A phenylalanine on a strand of the target, an SseB protein N-terminal domain-containing protein from Streptomyces, is the landmark of this site: side chains from two loops of the starting nanobody gather around its ring.

Target sequence: MPVVDEVAAGRRGFARLLGEFRRAAVLVPFDAQGSLWTADFNGVRWICAFSDEEALSRFAHAQQDAGREWEYRTVLGARLLDVMVPMLPGPAGVALDAGSDEGMLFPPVEGVVPEAAVVDLGGTR

Starting nanobody: QLQLVESGGGLVQAGGSMRLSCAASNNIFMYNMGWHRQAPGKQRELVAKIDAVGDDYADSVKGRFTISRDNTKNTVYLQMNSLKVEDTAVYYCAAEYFLRSDPYWGQGTQVTVSS

Modelled complex:
Amino acid sequence: MPVVDEVAAGRRGFARLLGEFRRAAVLVPFDAQGSLWTADFNGVRWICAFSDEEALSRFAHAQQDAGREWEYRTVLGARLLDVMVPMLPGPAGVALDAGSDEGMLFPPVEGVVPEAAVVDLGGTR
Amino acid sequence: QLQLVESGGGLVQAGGSMRLSCAASNNIFMYNMGWHRQAPGKQRELVAKIDAVGDDYADSVKGRFTISRDNTKNTVYLQMNSLKVEDTAVYYCAAEYFLRSDPYWGQGTQVTVSS
Repeated sequence: MPVVDEVAAGRRGFARLLGEFRRAAVLVPFDAQGSLWTADFNGVRWICAFSDEEALSRFAHAQQDAGREWEYRTVLGARLLDVMVPMLPGPAGVALDAGSDEGMLFPPVEGVVPEAAVVDLGGTR
Repeated sequence: QLQLVESGGGLVQAGGSMRLSCAASNNIFMYNMGWHRQAPGKQRELVAKIDAVGDDYADSVKGRFTISRDNTKNTVYLQMNSLKVEDTAVYYCAAEYFLRSDPYWGQGTQVTVSS
């Protein structure tokens, strides 16, 4: 099964899916400079992580980047949330399996990332 | 293929309140959700949006409307207070997948505010 048990997502609640993610090893792409590949969306920097190479390949094709060599490393989901997110400047989170109906966002909120990395998500006025 | 169904529209007196609901056919974890409206003869406009990190509103509704979501019910809400005649429109639910710009749309629900 994928890192996120997609059939369970809507009914079992976020806490279960978070726990499954934290215990899973996922693929994390890096750019040519050796930095984490991230995408900015709504003022948050998202580390894009993938449950397997097929998921990464689907995302790469959707980005119109199929000819580019994607370097990646295997990282524990808990390490992404507890260590790598807090090391990034500004608000950051993890997007799992972007491009899939079974994907998930892990935002920089209480209970998901360490307290120091939690941000106020009430929007800018 | 995500399907969206709006409900809760109808006739309301100016100054009144109304709550719209948008039920999605699948989980909405990866989606930015929003409400748009289209008054007769006007272009469709964004009213409110909500994503994994927060919410935002058009200036014309700030302080009067509140968007919220319940991911366990795959449902997004729009609470509309202090309604004005100019809020009269068809209200559409929209869902935009993470990093994509081609949203799914509901069929809309009519809101009519009478003076």

All structures and outcomes here come from comparing computed models, and none is measured. Numbering runs sequentially along each chain, with no antibody scheme.

That phenylalanine is target F41, and the binder meets it with N32 from CDR1 and with F98 and L99 from CDR3. Binder F29 and M30 lie against the region around target M104, while CDR2 reaches target N42, P107 and P108. Each mutant is built on the current lead, initially this starting design, and compared with it.

## Mutant 1: N32F and G54E

Together, N32F and G54E seem to hurt predicted binding badly. Binder N32 rests against target F41, while G54 in CDR2 has no consistent partner. The mutant cannot be placed reliably on the target. A ring at 32 may be too bulky, or glutamate may disturb a loop shaped around glycine, but the pair leaves the cause open.

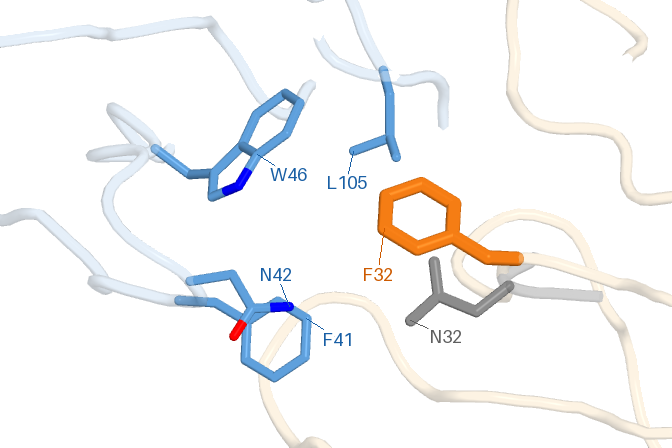
N32F beside target F41, N42, W46 and L105, with the old side chain gray, the new one orange and target residues blue. Dashes in these pictures mark polar contacts in a single prediction; the text goes by what most predictions agree on, which may be fewer bonds.

## Mutant 2: E96L

With E96L, predicted binding improves relative to the current lead. The CDR3 glutamate has no steady contact, whereas leucine settles against target F41, and binder F98 also gains contact with target C48. A nonpolar side chain probably covers the aromatic ring better than a carboxylate, which is costly to withdraw from water. E96L is carried forward.

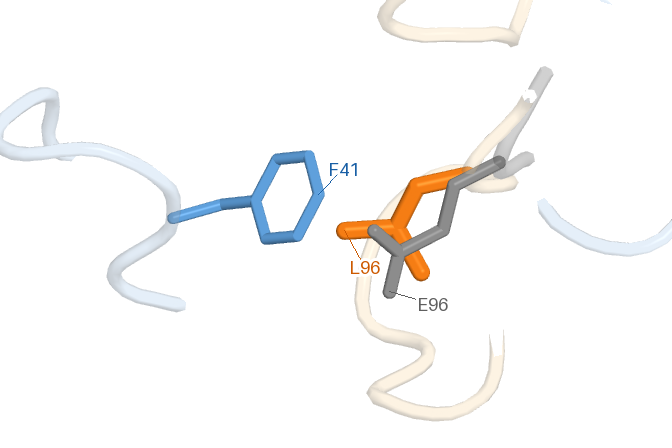
E96L next to target F41.

## Mutant 3: V53Y and Y97T

For the binder carrying V53Y and Y97T, modelled association is strongly disfavored. In the lead, V53 touches target P108 and L121, and Y97 hydrogen-bonds to the backbone of target G99 and S100. No dependable pose emerges for the mutant. Tyrosine could crowd the first site, and threonine could fall short of the second.

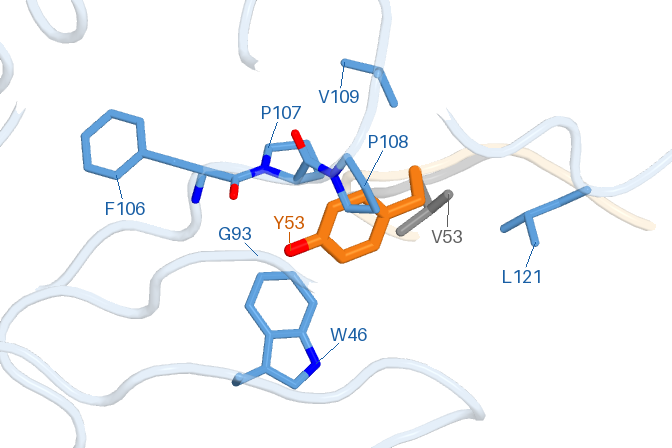
V53Y laid onto the lead's pose, among target W46, P107, P108 and L121.

## Mutant 4: L99W

The L99W replacement is predicted to do considerable harm. Binder L99 in CDR3 fits among target A39, F41 and F59, where a strand meets a helix. With tryptophan, the binding mode becomes uncertain. Both side chains are hydrophobic, so the trouble is more likely the shape and bulk of the indole.

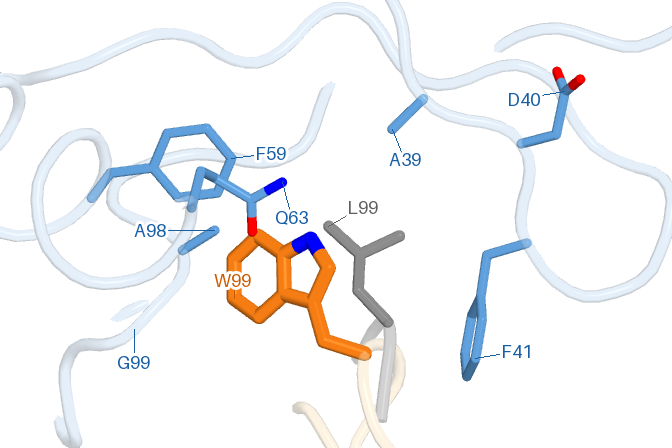
L99W laid onto the lead's pose, near target A39, F41, F59 and Q63.

## Mutant 5: N27D and D51A

With N27D and D51A, computed binding deteriorates sharply. In the lead, N27 in CDR1 hydrogen-bonds to the backbone of target D101, and D51 in CDR2 only grazes target N42. The mutant has no convincing placement. Aspartate at 27 gives up an amide donor and brings negative charge to an acidic loop, while alanine at 51 removes a polar group. Either could be responsible.

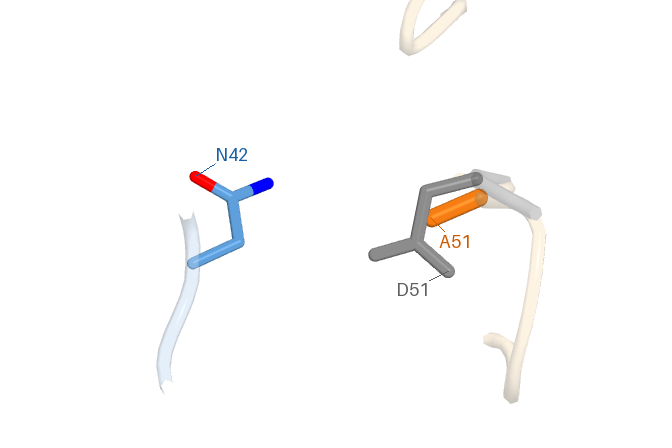
D51A laid onto the lead's pose, beside target N42.

## Mutant 6: L96M and Y97L

The binder carrying L96M and Y97L is predicted to associate far less favorably than the current lead. Binder L96 covers target F41, and Y97 bonds to the target backbone at G99 and S100; neither contact can be followed in the mutant's uncertain pose. Methionine stays nonpolar, but a leucine side chain cannot hydrogen-bond, making Y97L the likelier suspect without isolating it.

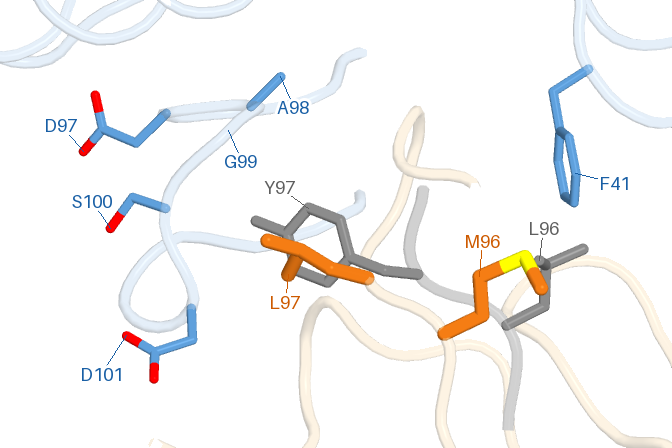
Y97L and L96M with target F41 and the loop from D97 to D101.

## Mutant 7: Y97W

The Y97W replacement seems to hurt greatly in the prediction. Tyrosine lies against target G99 and bonds to the backbone there, whereas tryptophan yields no trustworthy complex. The indole does carry a hydrogen-bond donor, but it presumably sits at the wrong distance or angle for this loop.

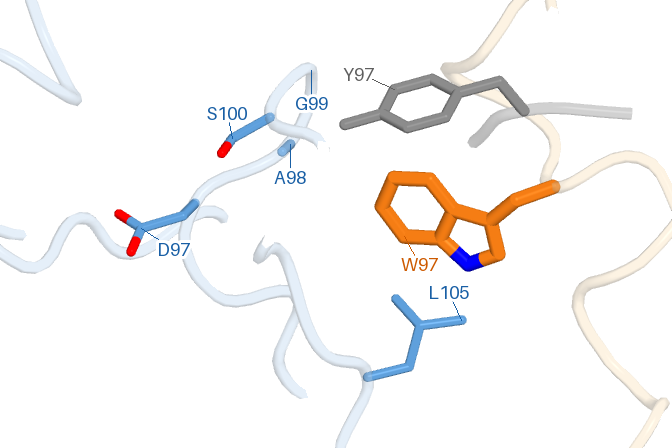
Y97W near target D97, A98, G99, S100 and L105.

## Mutant 8: Y97F

With Y97F, expected binding falls far below that of the current lead. Phenylalanine keeps the ring and removes only the hydroxyl, yet the binder no longer docks convincingly. This clean comparison suggests that the polar tip, reaching the backbone of target G99 and S100, is what matters at binder position 97.

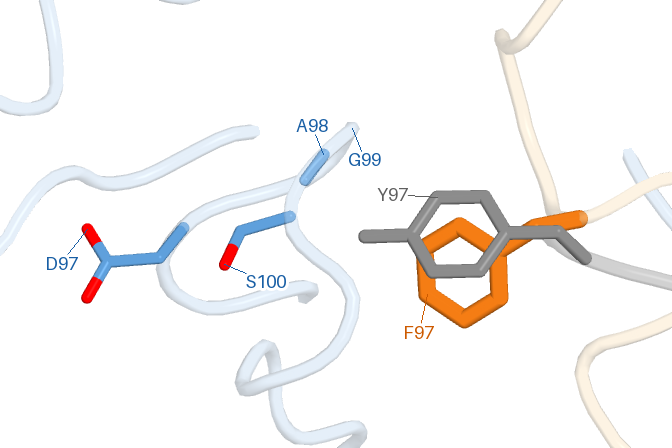
Y97F beside target D97, A98, G99 and S100.

## Mutant 9: V53T

For the V53T binder, predicted association is heavily disfavored. Valine makes nonpolar contacts with target P108 and L121, and threonine leaves the pose unresolved. The two are nearly the same size and both branch at the beta carbon, so the likely penalty is putting a hydroxyl where a methyl meets a greasy surface.

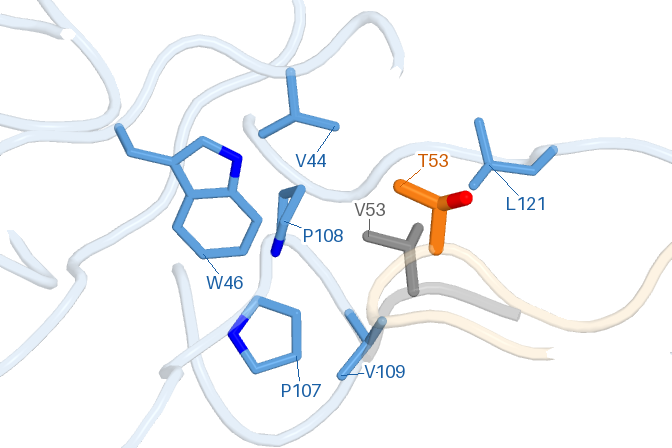
V53T laid onto the lead's pose, among target V44, W46, P108 and L121.

## Mutant 10: M30H and G54R

The M30H and G54R pair appears very damaging to modelled binding. Binder M30 stretches across target A98, G103, M104 and L105, while G54 just brushes target L121. The mutant finds no reliable orientation. Histidine may be too rigid and polar to stand in for methionine, or arginine may not fit where glycine sits.

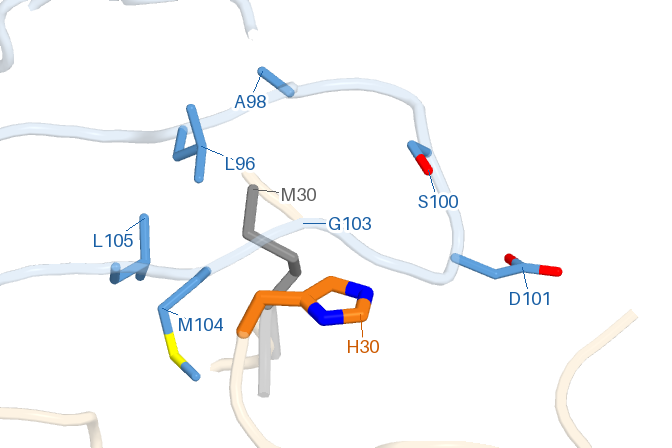
M30H laid onto the lead's pose, with target A98, G103, M104 and L105.

## Mutant 11: L96K

With L96K, predicted binding deteriorates severely. Leucine's contact with target F41 gives way to a complex too uncertain to interpret. Both glutamate and lysine rank below leucine here, which suggests that the position prefers a nonpolar side chain to a charge of either sign.

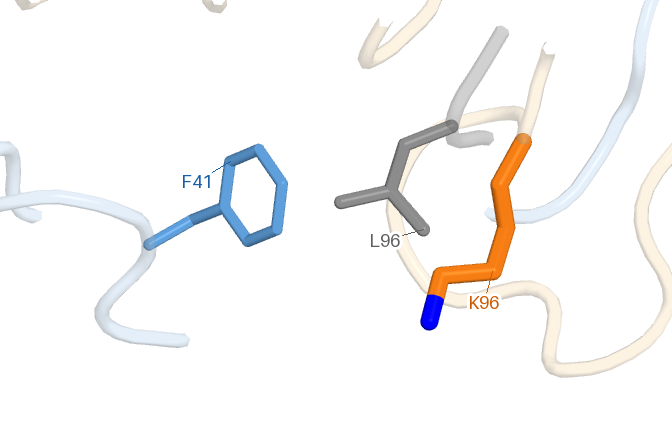
L96K next to target F41.

## Mutant 12: V53L

For the binder carrying V53L, computed association is much less favorable. Leucine keeps the hydrophobic character that valine presents to target P108 and L121, but no credible docking results. Being nonpolar is apparently insufficient, and the extra carbon or shifted branch point may spoil a close fit.

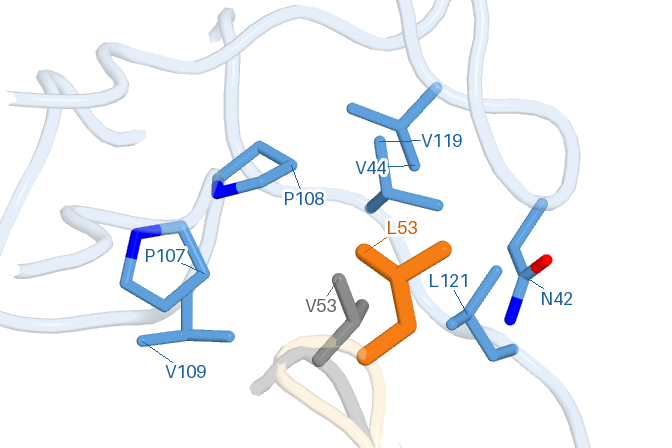
V53L laid onto the lead's pose, near target V44, P107, P108 and L121.

## Mutant 13: L99F

The L99F replacement is expected to hurt substantially. Leucine contacts target A39, F41 and F59, and with two aromatic neighbors another ring might look attractive. The mutant's placement is unreliable, however. A flat, rigid ring probably cannot fill this space the way a branched aliphatic side chain does.

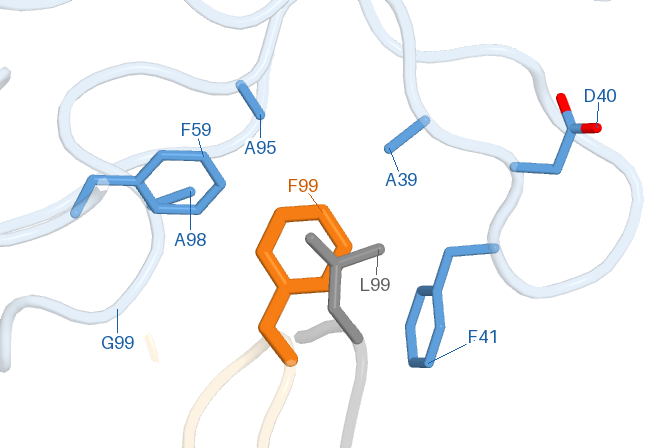
L99F among target A39, F41, F59 and A95.

## Mutant 14: A52N and L99G

With A52N and L99G, modelled binding drops steeply. Binder A52 sits against target P107, and L99 occupies the patch between target F41 and F59. No well-defined complex remains. Asparagine adds polar bulk at one nonpolar contact and glycine strips the side chain from another, so both are plausible causes.

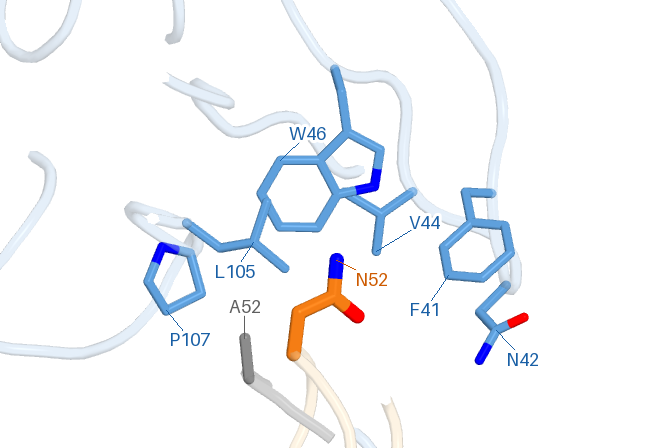
A52N laid onto the lead's pose, with target V44, W46, L105 and P107.

## Mutant 15: L99N

Association of the L99N binder is predicted to be strongly disfavored. Asparagine roughly matches leucine's outline but would offer an amide to the nonpolar side chains of target A39, F41 and F59, and the pose is again doubtful. Taken with the aromatic replacements, this implies that position 99 needs both suitable shape and hydrophobicity.

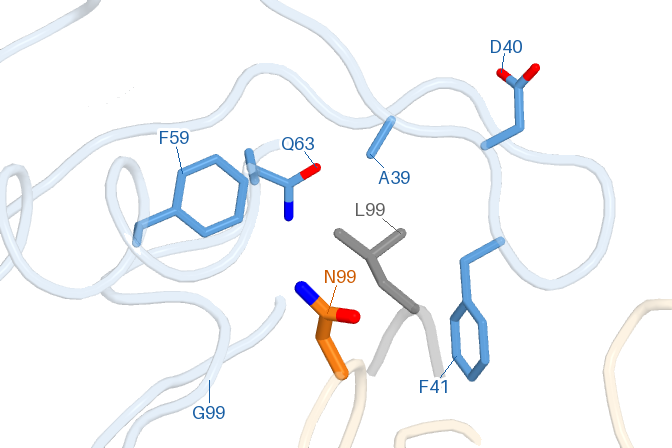
L99N near target A39, F41, F59 and Q63.

## Mutant 16: F29N

The F29N replacement seems to help predicted binding a great deal. This CDR1 position touches target M104 with either side chain, and the gains appear elsewhere. Binder R19 forms a salt bridge with target E6, binder N26 hydrogen-bonds to target D101, and binder D51 hydrogen-bonds to target N42. Removing the bulky ring may let the nanobody seat itself better. This mutant becomes the current lead, carrying E96L and F29N.

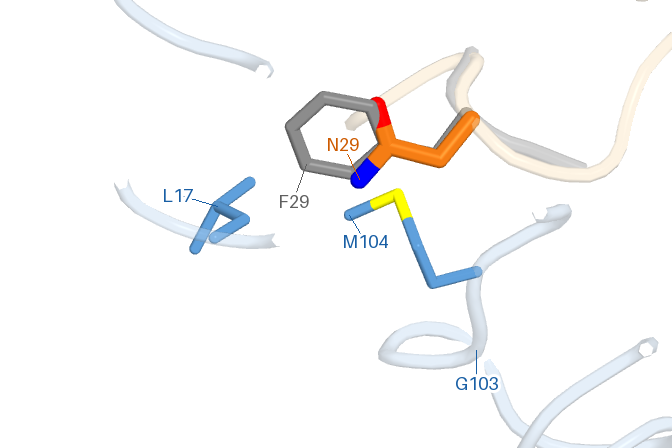
F29N beside target L17, G103 and M104.

## Mutant 17: N32L and Y97R

With N32L and Y97R, computed binding improves on the current lead. Binder L32 keeps asparagine's contact with target F41 and adds target N42. Binder R97 hydrogen-bonds to the backbone of target A98 and S100, where tyrosine uses G99 and S100. Arginine plausibly works because it also carries donors at the end of a long side chain.

Elsewhere, binder K49 gains a hydrogen bond to target N42 and binder V53 meets target W46, while binder R19 and Y77 lose their contacts with target E6. Neither replacement can be credited alone, and both are carried forward.

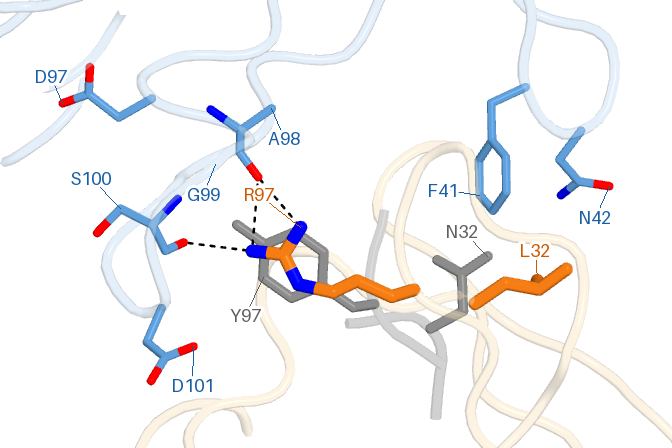
Y97R and N32L with target F41, N42, A98, G99 and S100.

## Mutant 18: V53M

For the binder carrying V53M, modelled association is far less favorable. In this lead, valine nestles against target V44 and W46; methionine instead reaches target P107 and L121. Binder M30 and Y31 pick up contacts with target D101, and binder D55 makes a backbone hydrogen bond with target T124. However, binder L32 loses target F41 and N42, and binder K49 loses its bond to N42. The longer side chain seems to shift the binder away from more valuable contacts.

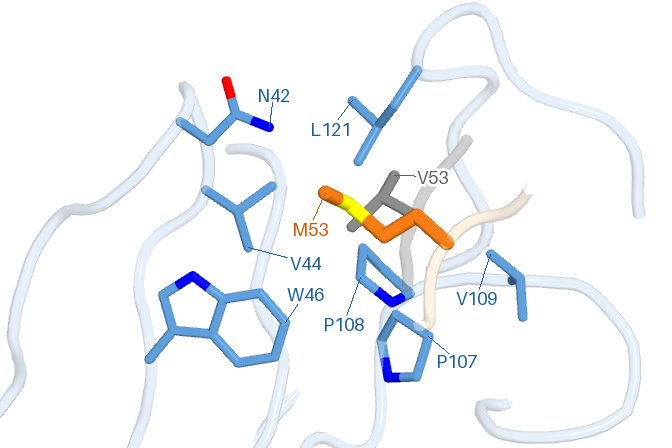
V53M among target N42, V44, W46, P107 and L121.

## Mutant 19: A52V and R100W

Together, A52V and R100W are predicted to hurt markedly. Valine at binder position 52 touches target L105 and P107 just as alanine does. Binder R100 only skims target F41, and tryptophan there has no lasting contact. These small differences do not explain so large a drop.

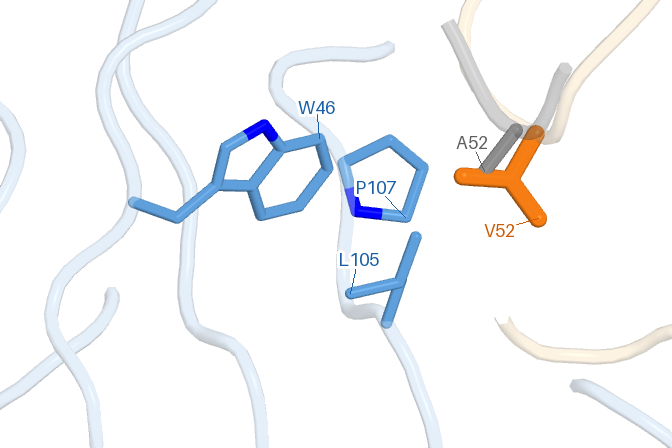
A52V beside target W46, L105 and P107.

## What the predictions favor

The best design overall is mutant 17, which carries F29N, N32L, E96L and Y97R. Its interface is confidently modelled, and its predicted binding is far better than that of the start.

Final sequence: QLQLVESGGGLVQAGGSMRLSCAASNNINMYLMGWHRQAPGKQRELVAKIDAVGDDYADSVKGRFTISRDNTKNTVYLQMNSLKVEDTAVYYCAALRFLRSDPYWGQGTQVTVSS

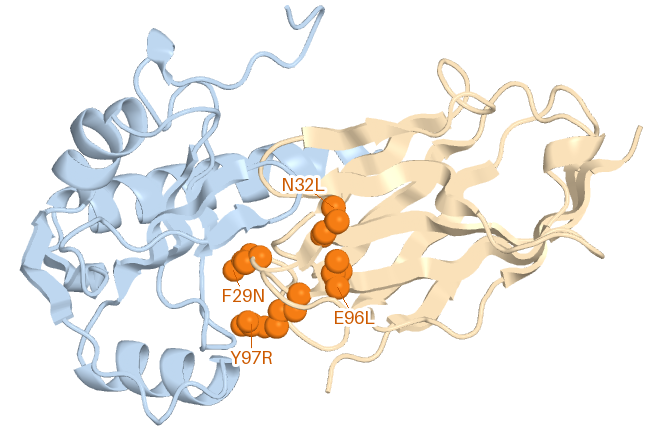
The whole final complex, with the target pale blue, the binder pale orange and the side chains that differ from the start as orange spheres.

The predictions favor an aliphatic collar around target F41, made by leucines at binder positions 32, 96 and 99. Beside it, binder F98 spans target F41, W46, C48, A95, A98 and L105, and binder M30 covers target A98 and G103 through L105. The case for these two rests on their contacts, since F98 is never replaced and M30 never alone. In CDR2, small nonpolar side chains are preferred: alanine at 52 against target L105 and P107, and valine at 53 against target V44 and W46.

Around that core, the models favor polar groups that reach the target's loops. Binder position 97 appears to need a long side chain with a donor at its tip for the backbone around target S100, either tyrosine or, alongside L32, arginine. Binder N27 bonds to the backbone of target D101, binder K49 and D51 both engage target N42, and asparagine does much better than phenylalanine at binder position 29.

On the binder, the predictions argue against charge at 96, aromatic or polar residues at 99, anything longer or more polar than valine at 53, and side chains at 97 that cannot deliver a hydrogen bond to the target backbone.